# Substitutions in a minibinder against a Sclerotiniaceae ankyrin repeat protein

The target is an ankyrin repeat protein from the fungal family Sclerotiniaceae, possibly a single domain of it. The site spans helices and loops near the C-terminal end of this sequence.

Target: MVEAASAGNLDMLEQLLADEENPAEETIQTLLNAAAWKSQTSIVSFLLSNYPSVPLPEETIRAAVYSPSIELISALLSKAAAIINHQFDRRGTPIALACMNKQPVEFLEFLL

Starting binder: QRSLEERMKAFKDAMKELKAKESDPEFWEDFGEEGKEKRKNLAENRKKLQKYFLKKFKEELKNQ

Folding the sequences together gives this model.
Amino acid sequence: MVEAASAGNLDMLEQLLADEENPAEETIQTLLNAAAWKSQTSIVSFLLSNYPSVPLPEETIRAAVYSPSIELISALLSKAAAIINHQFDRRGTPIALACMNKQPVEFLEFLL
Amino acid sequence: QRSLEERMKAFKDAMKELKAKESDPEFWEDFGEEGKEKRKNLAENRKKLQKYFLKKFKEELKNQ
């Protein structure tokens, strides 16, 4: 499952999840993190839609903030608008984390 | 809907945070070897964002 999520193989991921009746919350969070680190927005959107009660991991937010993918961060914001003001422990807000990498200014503007 | 005032406040708050971190050597100690590069990136992005927003605000005022 993790390999399918990282690769953006939605068809395989759907098939593997259909074989499990009740995937553990931790499993879904692991898949979210793997997909986010690879900027697989379709996988992230699918998981958020199909498992809306699973809490969004801080690592998923961090991965999206480090990625210059407006598509990915937009998908997260539509599910949890409060992440724009999330305080990462000992690091700061999303804008501060994003600025620690090389970024297009359009992405930084989007985070404000 | 965000007003010009609200957008300016968000920008000013972001600049304040970035400037504080840029000039705080203890903040960067936790990053190890990568801290020097991350601190440089943060300074460059702060300046780039400042230039970009000042231009955008001027254009909005001119078109209003």

All structures are computed, and every statement about binding is a prediction from a modelled interface rather than a measurement.

The binder has 64 residues, so residues numbered above 64 belong to the target; all others named here are the binder's. Initially, helix 1 lies against T93, I95, A96 and C99, helix 2 covers R91 and M100, and helix 3 runs from M100 to L112. Each variant is made from, and compared with, the best design so far, called the parent.

## K21E, F31H and L49E

Predicted affinity decreases sharply. In helix 2, H31 loses the phenylalanine's packing against R91 and M100, while E21 moves from A96 to M100 as the binder shifts. In helix 3, E49 loses L112 and places a carboxylate against nonpolar L108. That is plausibly costly, although the three effects cannot be separated.

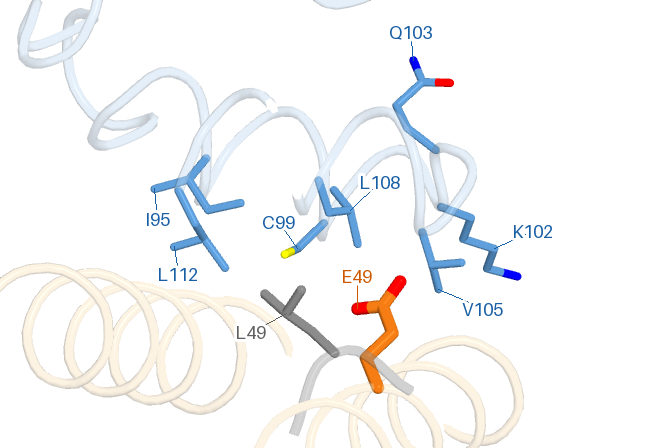
L49E near target L108 and L112, with the old side chain gray, the new one orange and target residues blue. In every panel, a dashed line is a polar contact in that particular model; the description keeps to bonds found in a majority of the models.

## E44D, N45W and L49M

The modelled interaction gets stronger, and this helix 3 variant becomes the parent. W45 gives up hydrogen bonds to the C99 and N101 backbones but keeps packing against C99 and L108 and adds K102. M49 retains only L108, and position 44 has no stable contact before or after. The binder also shifts, and no single substitution can take the credit.

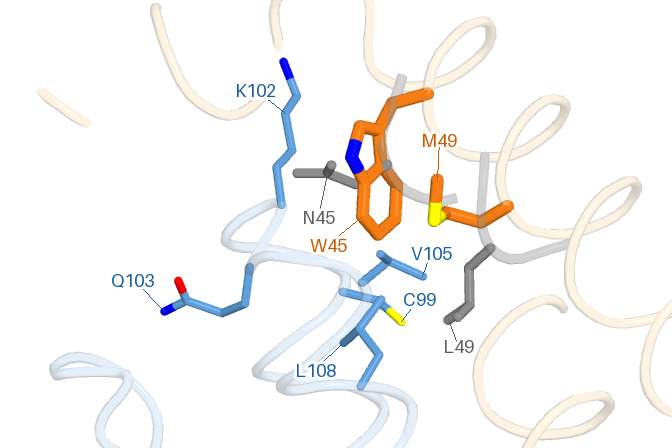
N45W and L49M near target C99, K102 and L108, with the old binder superposed on the new pose.

## F31W

Computed binding is essentially unchanged, and the parent stays. The larger ring keeps R91 and reaches L97 and N101, but these extra contacts bring no evident benefit.

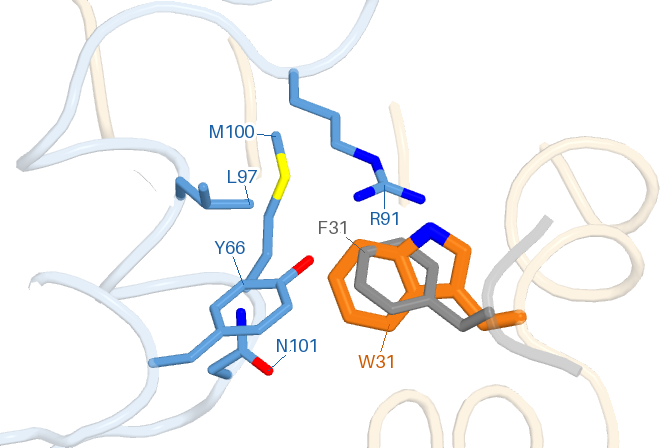
F31W beside target R91, L97 and N101.

## F53H

This variant ranks far lower. F53, in helix 3, lies against V105, L108, E109 and L112, whereas histidine keeps only L112. The smaller, more polar ring appears poorly suited to this largely hydrophobic patch.

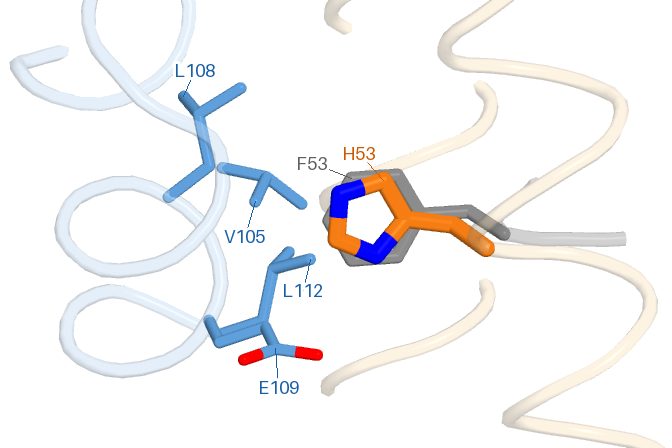
F53H beside target V105, L108, E109 and L112.

## R2F, R7L and E17F

The prediction is about level with the parent, which is retained. Replacing the arginines removes hydrogen bonds to the L111 and L112 backbones. F2 instead meets A81 and I84, L7 stays against L112, and F17 covers R91, G92 and A96. New packing may offset the lost polar contacts.

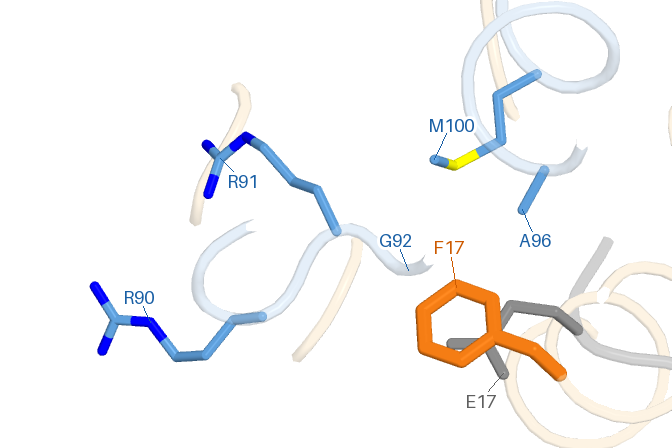
E17F beside target R91, G92 and A96.

## F11I, F27P and F31A

Computed binding goes down. I11 keeps L112 and adds I95, but neither P27 nor A31 holds on to the target. Stripping the aromatic cover from R91 and M100 is a likely cause, and proline may also disturb helix 2.

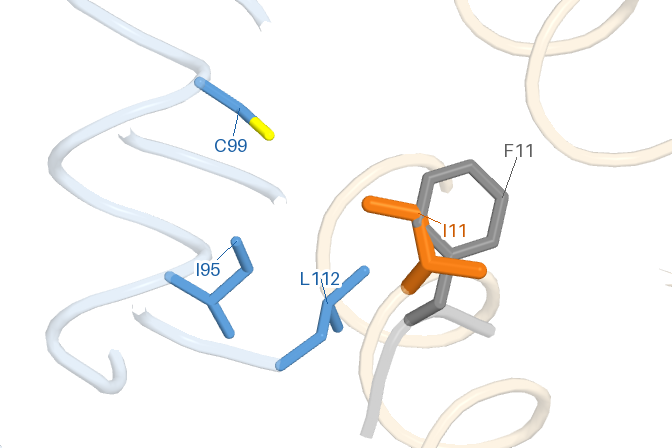
F11I beside target I95, C99 and L112.

## A10F

The variant comes out behind in the prediction. In helix 1, phenylalanine turns a glancing approach to I95 and L112 into real packing. However, R7 and K21 lose hydrogen bonds to the target backbone and A14 leaves A96, suggesting that the added bulk displaces the helix.

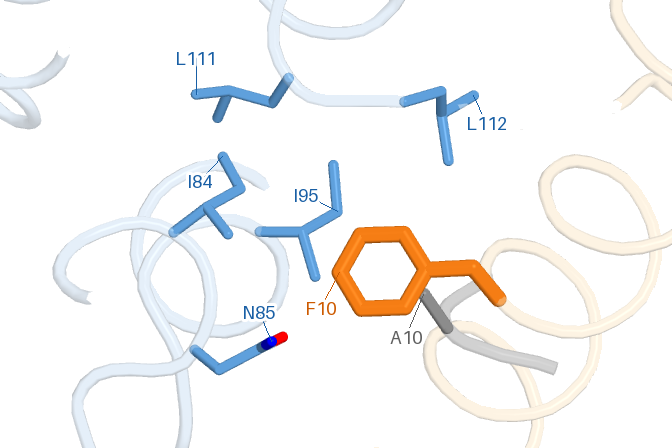
A10F beside target I95, L111 and L112.

## A14F, K21V and W45D

The modelled interaction gets much weaker. F14 adds C99, but V21 loses the lysine's hydrogen bond to the R90 backbone and only grazes M100. D45 exchanges packing against C99, K102 and L108 for a salt bridge with K102, possibly a poor return for uncovering nonpolar surface.

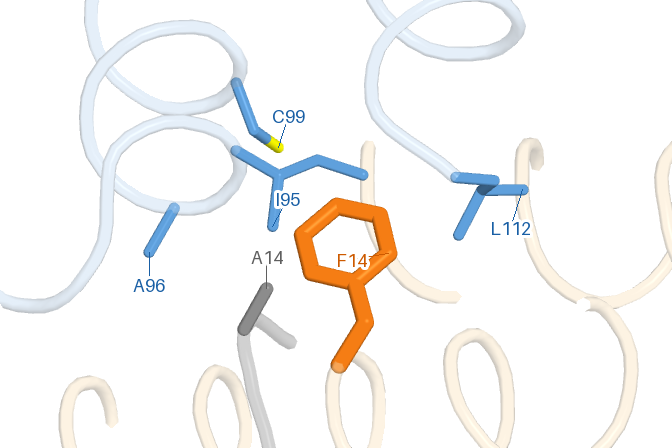
A14F beside target I95, A96 and C99.

## K21L, L42S and W45S

Predicted affinity decreases. L21 cannot hydrogen-bond to R90, and S42 moves from K102 to M100. S45 gains a hydrogen bond to the C99 backbone but no longer reaches L108. The two serines probably bury less surface, though K21L may share responsibility.

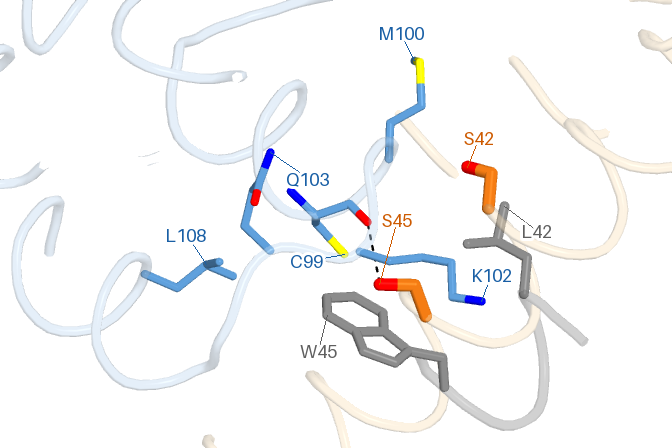
W45S and L42S near target C99, M100, K102 and L108.

## K38L, W45N and M49L

This variant ranks about equal to the parent and is not carried forward. L38 leaves N101 and K102 for M100 as the binder shifts. N45 recovers its hydrogen bonds to the C99 and N101 backbones, and L49 touches V105, L108, E109 and L112. Two starting residues thus return without net cost in this background, which cautions against crediting the earlier gain to tryptophan alone.

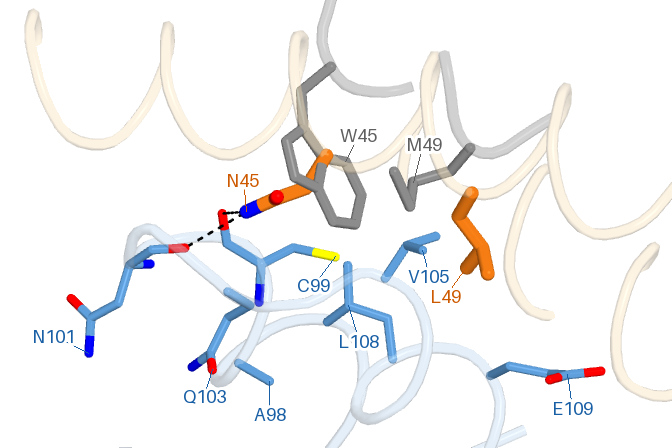
W45N and M49L near target C99, N101, V105 and L108, with the old binder superposed on the new pose.

## R2V, K38R and F57A

Computed binding goes down steeply. V2 loses the hydrogen bond to the L111 backbone. R38 still hydrogen-bonds to N101 but loses its packing there and its backbone bond to K102. F57 only brushes L112, so any cost of removing it may lie in the binder's own fold, which these contacts cannot establish.

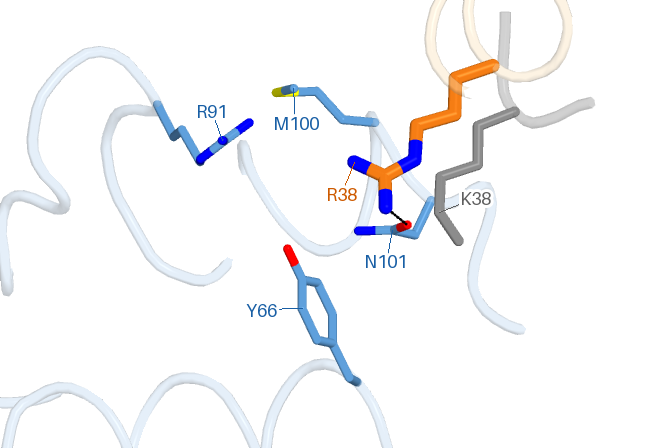
K38R beside target M100 and N101.

## W45M

Predicted affinity increases, making this variant the new parent. Methionine keeps C99 and K102 while releasing L108. Elsewhere, E17 regains its hydrogen bonds to T93, and R2 replaces R7 at the L112 backbone. A slimmer, flexible hydrophobic side chain may let the whole binder settle more favorably.

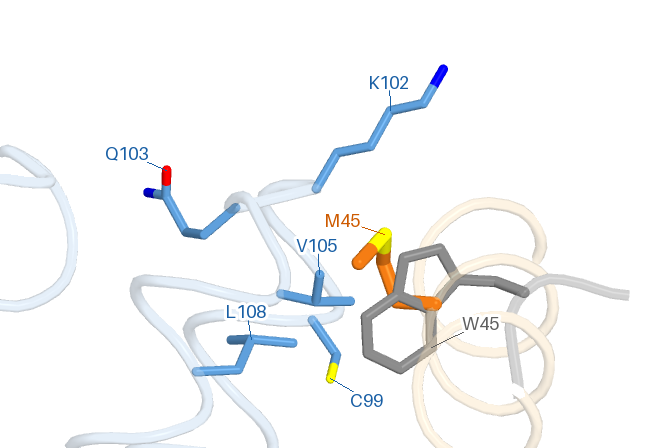
W45M near target C99, K102 and L108, with the old binder superposed on the new pose.

## M49I

The modelled interaction holds steady, so M49 stays. Methionine rests against I95 and L108, whereas isoleucine only skims these, C99 and V105. The position seems to tolerate looser packing from an aliphatic side chain.

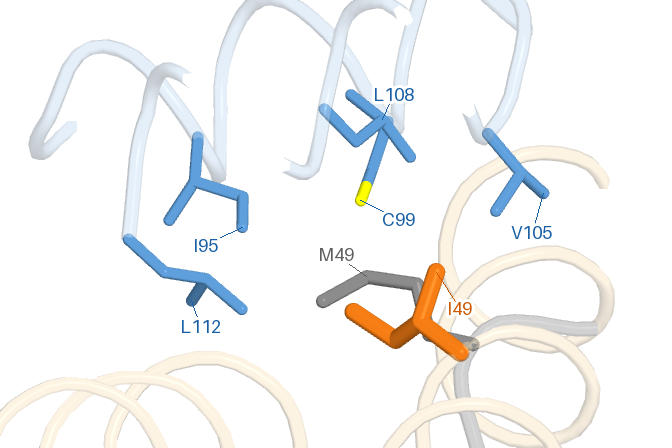
M49I among target I95, C99, V105 and L108.

## K38L, K48I and M49Y

This combination falls far behind in the prediction. L38 keeps M100, but I48 largely withdraws from V105. Y49 loses I95, lies against C99, V105 and L108, and hydrogen-bonds to the Q103 backbone. Since K38L also occurs in a neutral variant, the bulky tyrosine or the loss of K48 is the likelier cause.

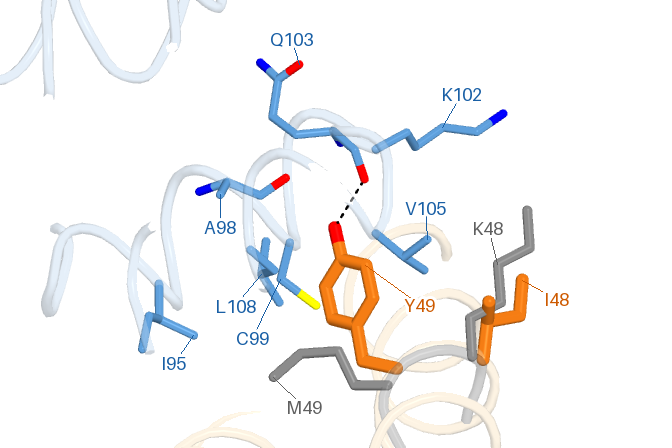
M49Y and K48I near target I95, Q103, V105 and L108.

## F53W

The variant ranks lower. Tryptophan contacts E109 and L112 just as phenylalanine does, yet E17 in helix 1 loses its hold on T93. Accommodating the larger ring may unsettle other parts of the interface.

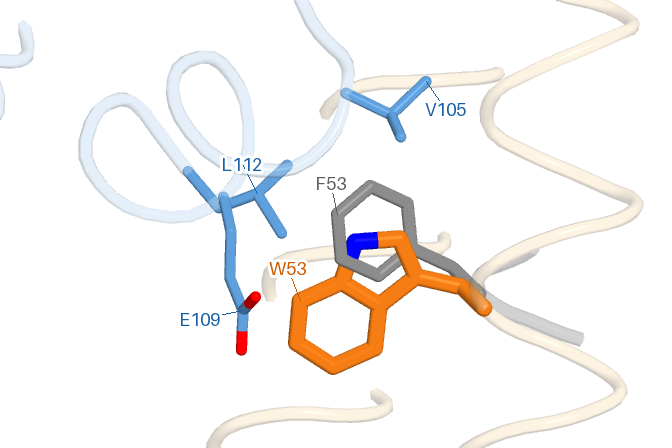
F53W beside target V105, E109 and L112.

## K38I

Predicted affinity is about the same, and the parent is kept. Isoleucine lies against M100 as lysine does, suggesting that a hydrocarbon chain suffices here. In helix 2, F27 gains R90 while W28 loses M100.

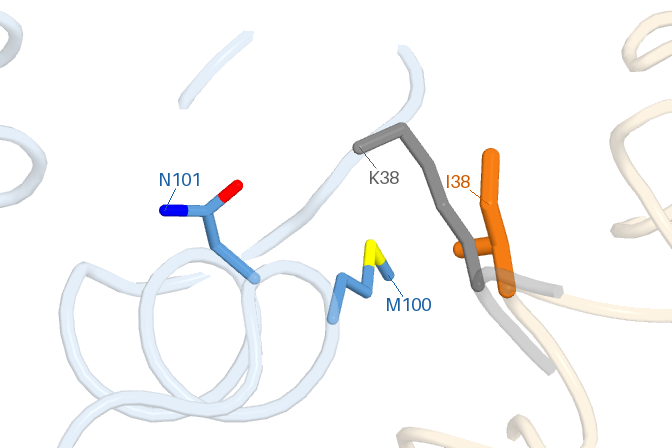
K38I beside target M100 and N101.

## Final design: E44D, N45M and L49M

The best design is the W45M variant, which comes out far ahead of the starting binder in the prediction and has a confidently modelled interface.

Final binder: QRSLEERMKAFKDAMKELKAKESDPEFWEDFGEEGKEKRKNLADMRKKMQKYFLKKFKEELKNQ

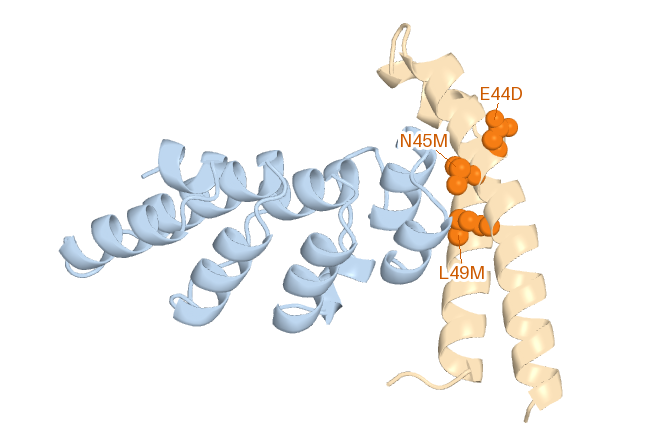
The final complex, with the target pale blue, the binder pale orange and side chains differing from the start as orange spheres.

The predictions favor moderately sized hydrophobic side chains along helix 3. The clearest evidence is for phenylalanine at 53, against E109 and L112, where both histidine and tryptophan do worse, and for methionine over tryptophan at 45, against C99 and K102. Position 49 accepts methionine or isoleucine near I95 and L108, and position 38 accepts lysine or isoleucine against M100.

In helix 2, aromatic residues at 27 and 31 appear to suit R91 and M100. The best model also retains polar links from R2 to the L112 backbone, E17 to T93 and K56 to E109, although none is tested alone.

The predictions disfavor phenylalanine at 10 and, with less certainty because other substitutions accompany them, acidic residues at 45 or 49, tyrosine at 49 and removal of the helix 2 phenylalanines' packing. Extra local contacts alone do not reliably raise computed binding, particularly when hydrogen bonds elsewhere are lost.